A leucine sits on a loop of our target, the cysteine desulfurase from Lactobacillales, beside a stretch of strands carrying lysines and small polar residues. Against this surface we place a helical minibinder of 76 residues. All structures here, and all verdicts on whether binding rises, falls or holds, are computed rather than measured.

Here is the target: MAFTQTATLKNSNHVYRVSPTVKGYTLRDNGFVETKAGNFQLIRSLDDLVVGHRGLKLKVSVDKAMKQLKISTTTKDGLQTVQLYGNEKNAYAIEKLEFILEGLVERGVLEEV

And here is the starting binder: DLDNLEFVLNDLEDNYEDEMAEAFKEYMRRNPGFFDEEDIRMLERVMAEKDYKKQMALLRKLLARLRRKIRERRAQ

The predicted pose of the binder on its target:
Amino acid sequence: MAFTQTATLKNSNHVYRVSPTVKGYTLRDNGFVETKAGNFQLIRSLDDLVVGHRGLKLKVSVDKAMKQLKISTTTKDGLQTVQLYGNEKNAYAIEKLEFILEGLVERGVLEEV
Amino acid sequence: DLDNLEFVLNDLEDNYEDEMAEAFKEYMRRNPGFFDEEDIRMLERVMAEKDYKKQMALLRKLLARLRRKIRERRAQ
């Protein structure tokens, strides 16, 4: 998966882009960590504390210019992508993912398009 | 599958982390039908390199090799 101007998860109706006004401190204040390549990455668990040890993770990457992004959901080790949308078993993970992404929109990191 | 492998290669290139590289090394060991000993040795050299520029140069060499193997496998 390459950096693109907009990102959407497979079978999701939600499309996101990096906020055109975002600053580096905005990313850092929202849990993004600068990678060795100079990009920014946020990783969040999508597990249910009661039920889940599936190790599902949301990964949001923003390129160093803060213009492009990637959004993916993976297994814990990051080696396999997981399709969340379209499977009832993922309802909790989807709810948590959407809550996180909506929070990033509200805090000026992303825009929904 | 090969699409998932391409995701991993791109993510290593864009967002390299030692933890993910270690996980990828273990994955390579479990899949000897596709990955050979040279692939593993090249990844170990990447993980051992302390200089960022040299590390990324070594990583790009490994990724080019693996991307070629993916293309060859798809052509079969």
């Amino acid at each position: 998966m390459a950096f693109t101007q907009t990102a959407t998860l497979k079978n999701s109706n939600h499309v996101y882009r990096v906020s055109p006004t975002v600053k580096g401190y905005t990313l850092r204040d929202n849990g993004f960590v600068e990678t060795k390549a100079g990009n920014f990455q946020l990783i969040r668990s999508l597990d249910d504390l009661v039920v889940g040890h599936r190790g599902l993770k949301l990964k949001v990457s923003v390129d160093k210019a803060m213009k492009q992004l990637k959004i993916s959901t993976t297994t814990k080790d990051g080696l396999q992508t997981v399709q969340l949308y379209g499977n009832e078993k993922n309802a909790y993970a989807i709810e948590k993912l959407e809550f996180i992404l909506e929070g990033l929109v509200e805090r000026g990191v992303l825009e929904e398009v | 599958d090969l699409d998932n492998l391409e995701f991993v290669l791109n993510d290593l290139e864009d967002n390299y982390e030692d933890e993910m590289a270690e996980a990828f090394k273990e994955y390579m060991r479990r899949n000897p039908g596709f990955f050979d000993e040279e692939d593993i040795r090249m990844l170990e050299r990447v993980m051992a390199e302390k200089d960022y520029k040299k590390q990324m140069a070594l990583l790009r060499k490994l990724l080019a090799r693996l991307r070629r193997k993916i293309r060859e496998r798809r052509a079969q």

That leucine is the target's L79, and the binder's first two helices gather around it. Each round modifies the working design, meaning the best one so far.

We begin with N4F and D14A, in helix 1. The binder's N4 hydrogen-bonds to the target's L79 backbone and T81, while D14 touches F3 and N39 and salt-bridges to K70. Relative to the start, the pair is likely detrimental to binding. No reliable pose emerges, so we can only suspect that lost polar contacts are responsible. We keep neither substitution.

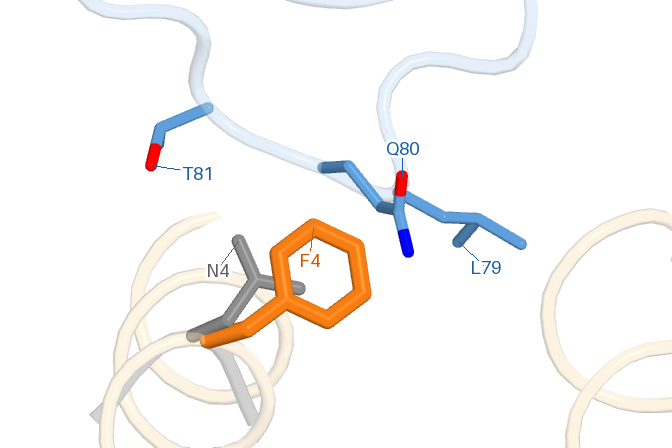
N4F laid onto the earlier pose, with the old side chain gray, the new one orange, and target residues L79, Q80 and T81 blue. The close-ups each come from a single predicted structure, whose polar contacts are dashed; the text counts only contacts that most of the models share.

Round two is M20Y, in helix 2, where the methionine rests against the target's L79. The predicted affinity is greatly improved. The tyrosine keeps L79, adds packing on G78 and hydrogen-bonds to that glycine's backbone, although the binder's A23 slips off L79. A flat ring with a polar tip plausibly suits a loop whose glycine leaves the backbone accessible. Y20 joins the working design.

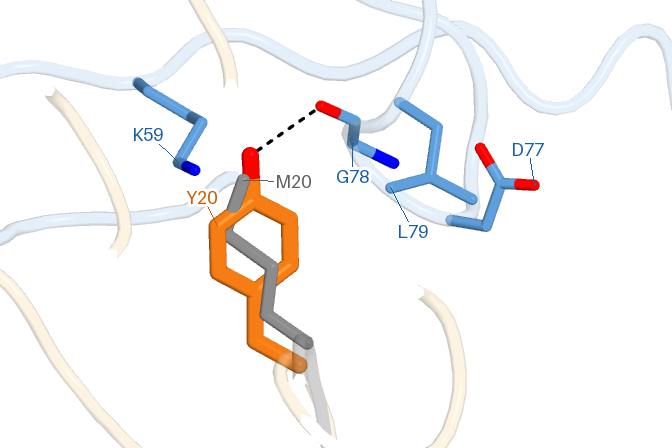
M20Y beside target residues D77, G78 and L79.

Next come E17K and F24M. The binder's E17 only grazes the target's Q41, and F24 lies against L79. This variant shows much poorer predicted binding, with no dependable pose. Removing a ring from beside the leucine could hurt, as could adding positive charge near a lysine-rich surface, but we cannot separate the two. Both are dropped.

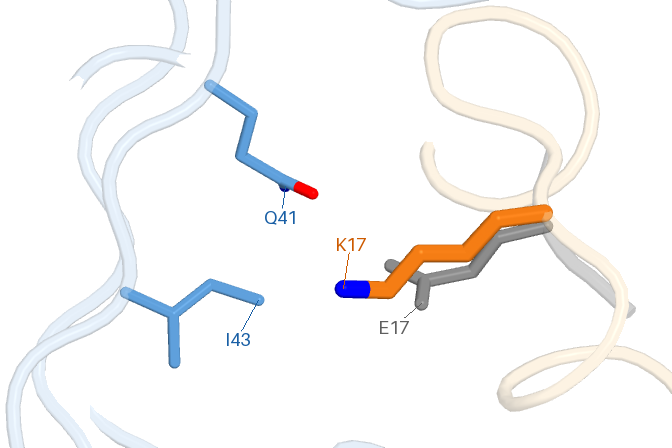
E17K with target residues Q41 and I43.

Round four combines D11E and N15D. The binder's D11 pairs with the target's K59, and N15, in the loop after helix 1, touches T35 and hydrogen-bonds to Q41 and S61. Together they are likely beneficial for binding. E11 now reaches both K59 and K70, while D15 gives up Q41 and also pairs with K70. Better charge matching is a reasonable explanation, and we carry both forward.

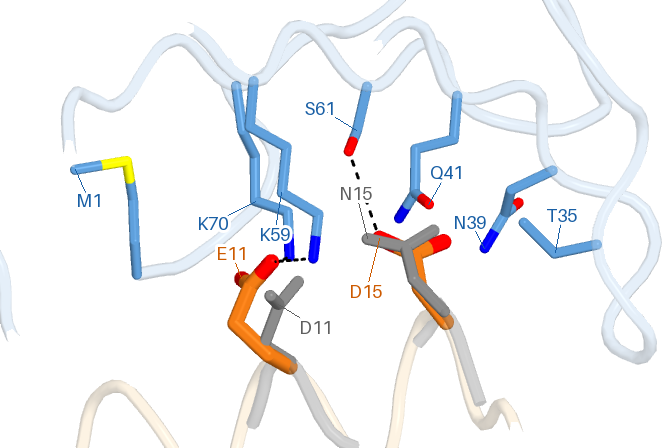
D11E and N15D among target residues T35, Q41, K59, S61 and K70.

Now take Y20T with A23F. The binder's Y20 holds the target's G78 and L79, and A23 is back against L79 in this model. The expected affinity is severely compromised. F23 lies on D77 and L79, but T20 loses G78 and scarcely reaches the leucine. Threonine is probably too short, though the phenylalanine may share the blame. The working design stands.

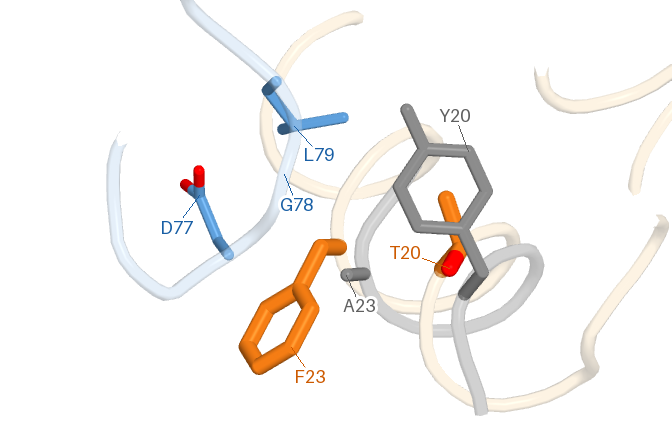
Y20T and A23F near target residues D77, G78 and L79.

Round six brings N10D and E11D. The binder's N10 brushes the target's M1 and K70, and E11 bridges K59 and K70. The variant shows essentially unchanged binding in the prediction. D10 hydrogen-bonds to the M1 backbone, D11 still reaches both lysines, and the binder's D15 loses K70. Gains and losses may simply cancel, and we adopt neither substitution.

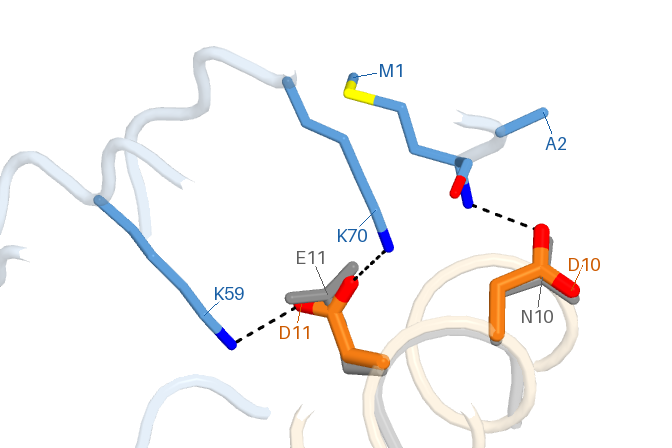
N10D and E11D with target residues M1, K59 and K70.

Then we have N10S and A23R, replacing that same loosely engaged asparagine and the alanine on the target's L79. This pair is likely to benefit binding. S10 hydrogen-bonds to the backbone of the target's M1, and R23 to that of D77, while the binder's D15 trades its K70 salt bridge for a hydrogen bond to T35. Arginine may suit the acidic D77, but either substitution could supply the gain. Both stay.

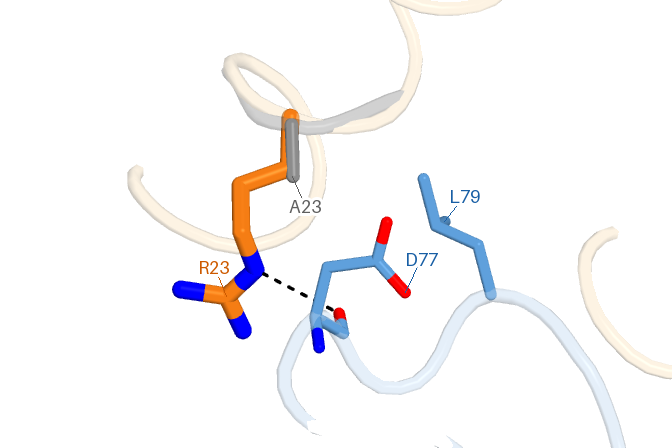
A23R alongside target residues D77 and L79.

Round eight is Y20M, which puts methionine back in place of the tyrosine on the target's G78 and L79. Modelled affinity is sharply reduced. Methionine only skims those residues, and the backbone hydrogen bond disappears. This mirrors round two and supports the idea that the ring and its hydroxyl fit this loop. We keep Y20.

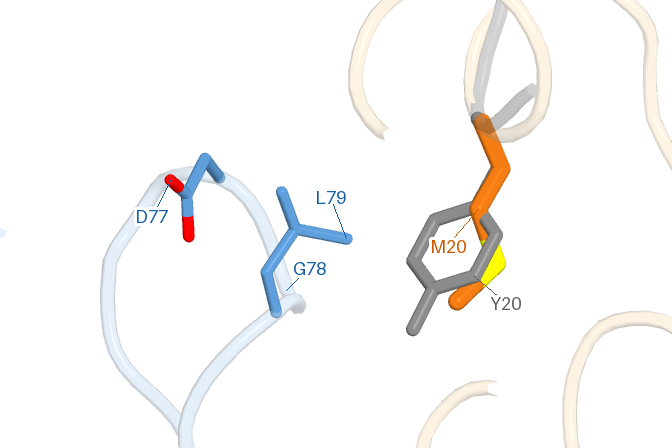
Y20M next to target residues D77, G78 and L79.

In the binder's loop, we try D15A with E17D. D15 now hydrogen-bonds to the target's T35 and N39, and E17 hardly meets Q41. The variant shows about the same computed binding. A15 still leans on T35, and D17 has no lasting contact. Elsewhere, new hydrogen bonds from the binder's S10 to K70 and its D14 backbone to T35 may compensate. The working design is unchanged.

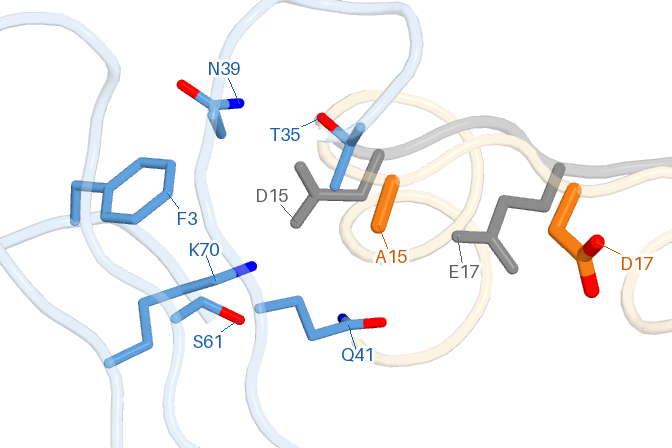
D15A and E17D with target residues T35, N39 and Q41.

Round ten is F7H, in helix 1, where the phenylalanine covers the target's S72, T74 and T81. The substitution is likely detrimental to binding. Histidine keeps T81 and finds a hydrogen bond to the G78 backbone, but leaves S72 and T74. Covering the strand apparently matters more than the added polar contact, so F7 remains.

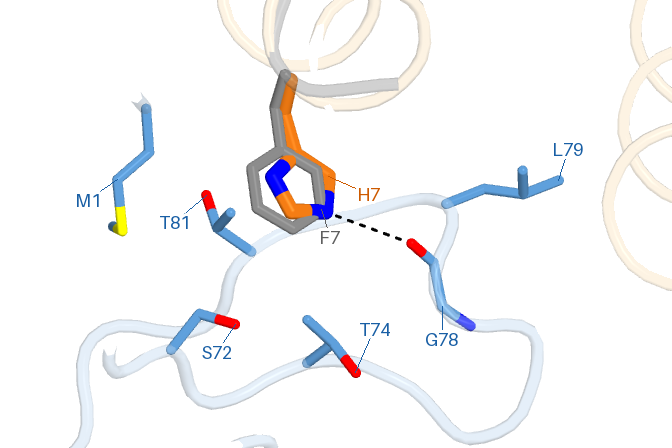
F7H amid target residues S72, T74, G78 and T81.

Next is Y16I, at a loop position that only brushes the target's K36. Predicted affinity is improved. Isoleucine is just as marginal a contact, so its own interactions do not explain the gain. However, the binder's D18 picks up a salt bridge to K36, and Y52 settles on A37, perhaps because a beta-branched residue reshapes the loop. We take I16 forward.

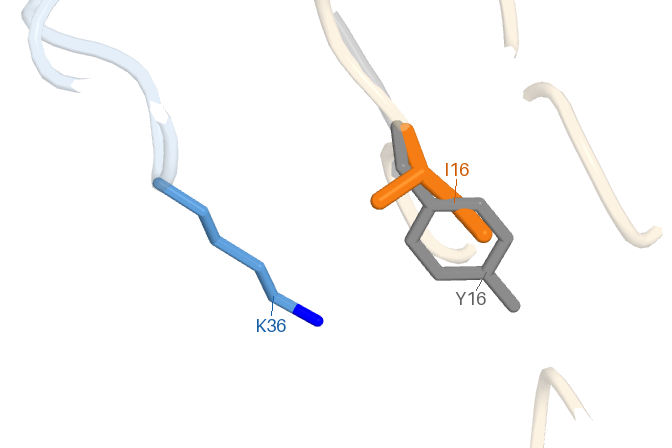
Y16I and target residue K36.

Round twelve is V8M, in helix 1, where valine sits against the target's L79. This variant shows far poorer modelled binding. Methionine still touches the leucine, but the binder's D15 loses its hydrogen bonds to T35 and N39. The longer side chain may shift the helix and disturb the loop beyond it. We retain valine.

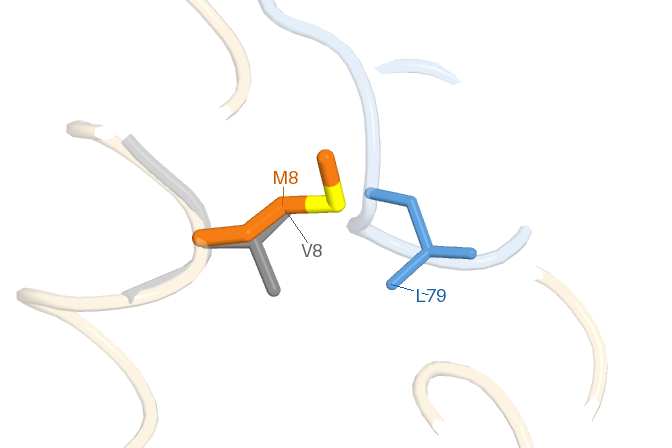
V8M beside target residue L79.

Now consider E11D with D14L. The binder's E11 pairs with the target's K59 and K70, while D14 pairs with K70 and contacts F3 and N39. The combination is likely very detrimental to binding, and it yields no trustworthy pose. Since E11D was tolerated in round six, suspicion falls on losing the charge at position 14, though that change is never isolated. Neither is kept.

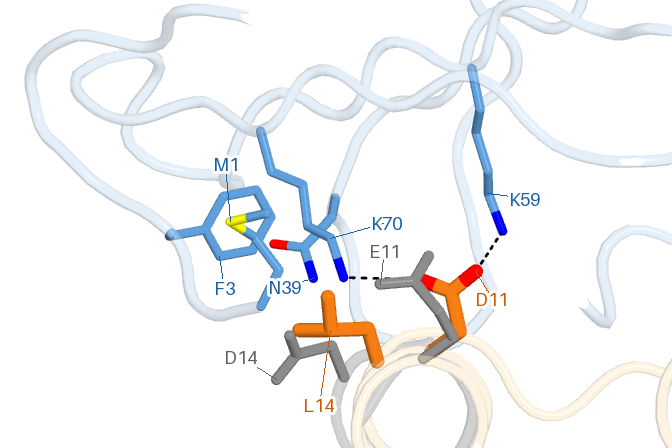
E11D and D14L with target residues F3, N39, K59 and K70.

Round fourteen is I16K, replacing the isoleucine that grazes the target's K36. Expected affinity is badly compromised. The lysine also makes little contact, but the binder's D14 and D15 lose their hydrogen bonds to the T35 and N39 patch. Repulsion from K36, or a changed loop shape, could be the cause. I16 stays.

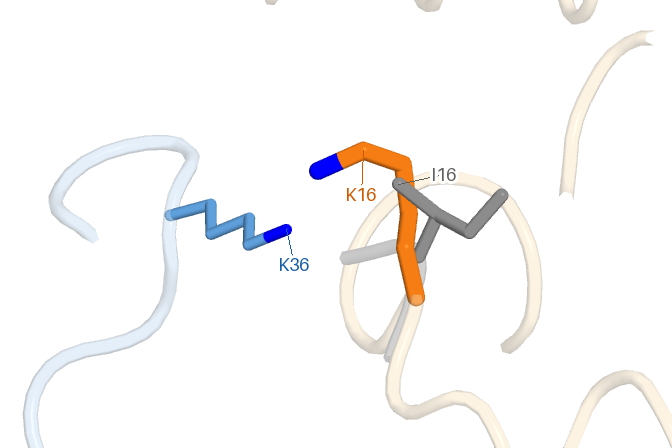
I16K near target residue K36.

We turn to D15S, where the aspartate nestles against the target's T35 and N39 and hydrogen-bonds to both. The variant shows much weaker predicted binding. Serine retains only the packing on T35. Yet alanine lost those bonds too, alongside E17D, without a clear penalty, so their loss cannot be the whole story. The compensating contacts seen then are absent here, which may matter. We keep D15.

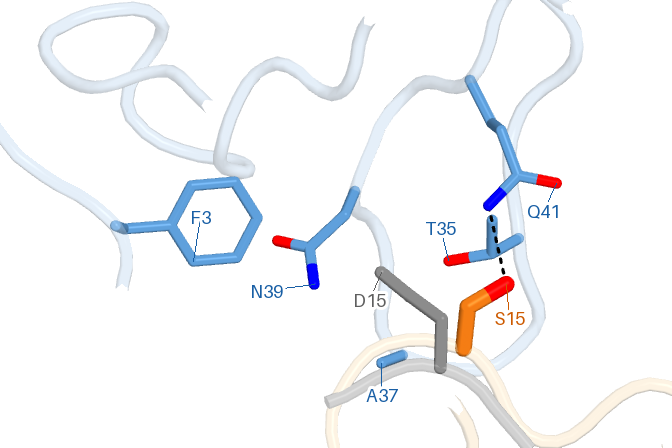
D15S among target residues T35, A37 and N39.

Round sixteen is V8W, again replacing the valine on the target's L79. Relative to the working design, it is likely to harm binding greatly. No convincing pose is found. Taken with the methionine result, this suggests there is little room beside the leucine, and V8 remains.

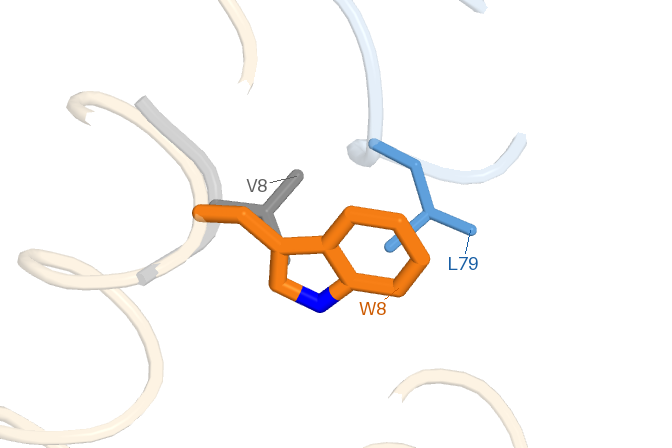
V8W with target residue L79.

The best design overall is therefore the one from round eleven, carrying N10S, D11E, N15D, Y16I, M20Y and A23R. It is predicted to bind far better than the start, with a confidently modelled interface.

Here is its sequence: DLDNLEFVLSELEDDIEDEYAERFKEYMRRNPGFFDEEDIRMLERVMAEKDYKKQMALLRKLLARLRRKIRERRAQ

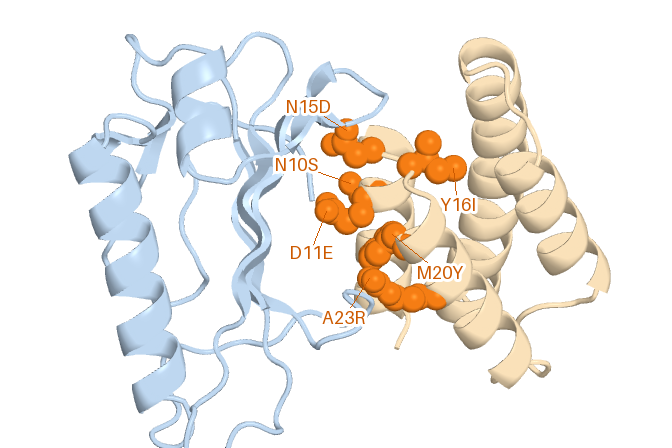
The final complex, with the target pale blue, the binder pale orange and the side chains that differ from the start as orange spheres.

So what does this target want? Around its G78 and L79, the predictions favor a tyrosine at binder position 20 and a compact valine at 8, with Y27 also resting on the leucine. They favor phenylalanine at 7 over the target's S72 and T74. The binder's N4 hydrogen-bonds to T81, and serine at 10 and arginine at 23, favored as a pair, reach M1 and D77.

Facing the target's K59, K70 and K36, the favored design presents acids at 11, 14 and 18, with Y52 also against K36. It has aspartate at 15 for the target's T35 and N39, and isoleucine at 16, which seems to act indirectly.

The predictions argue against bulk at 8, histidine at 7, serine at 15, lysine at 16 and giving up the tyrosine at 20. More tentatively, because those substitutions came in pairs, they also discourage lysine at 17 and the loss of the binder's N4, D14 or F24.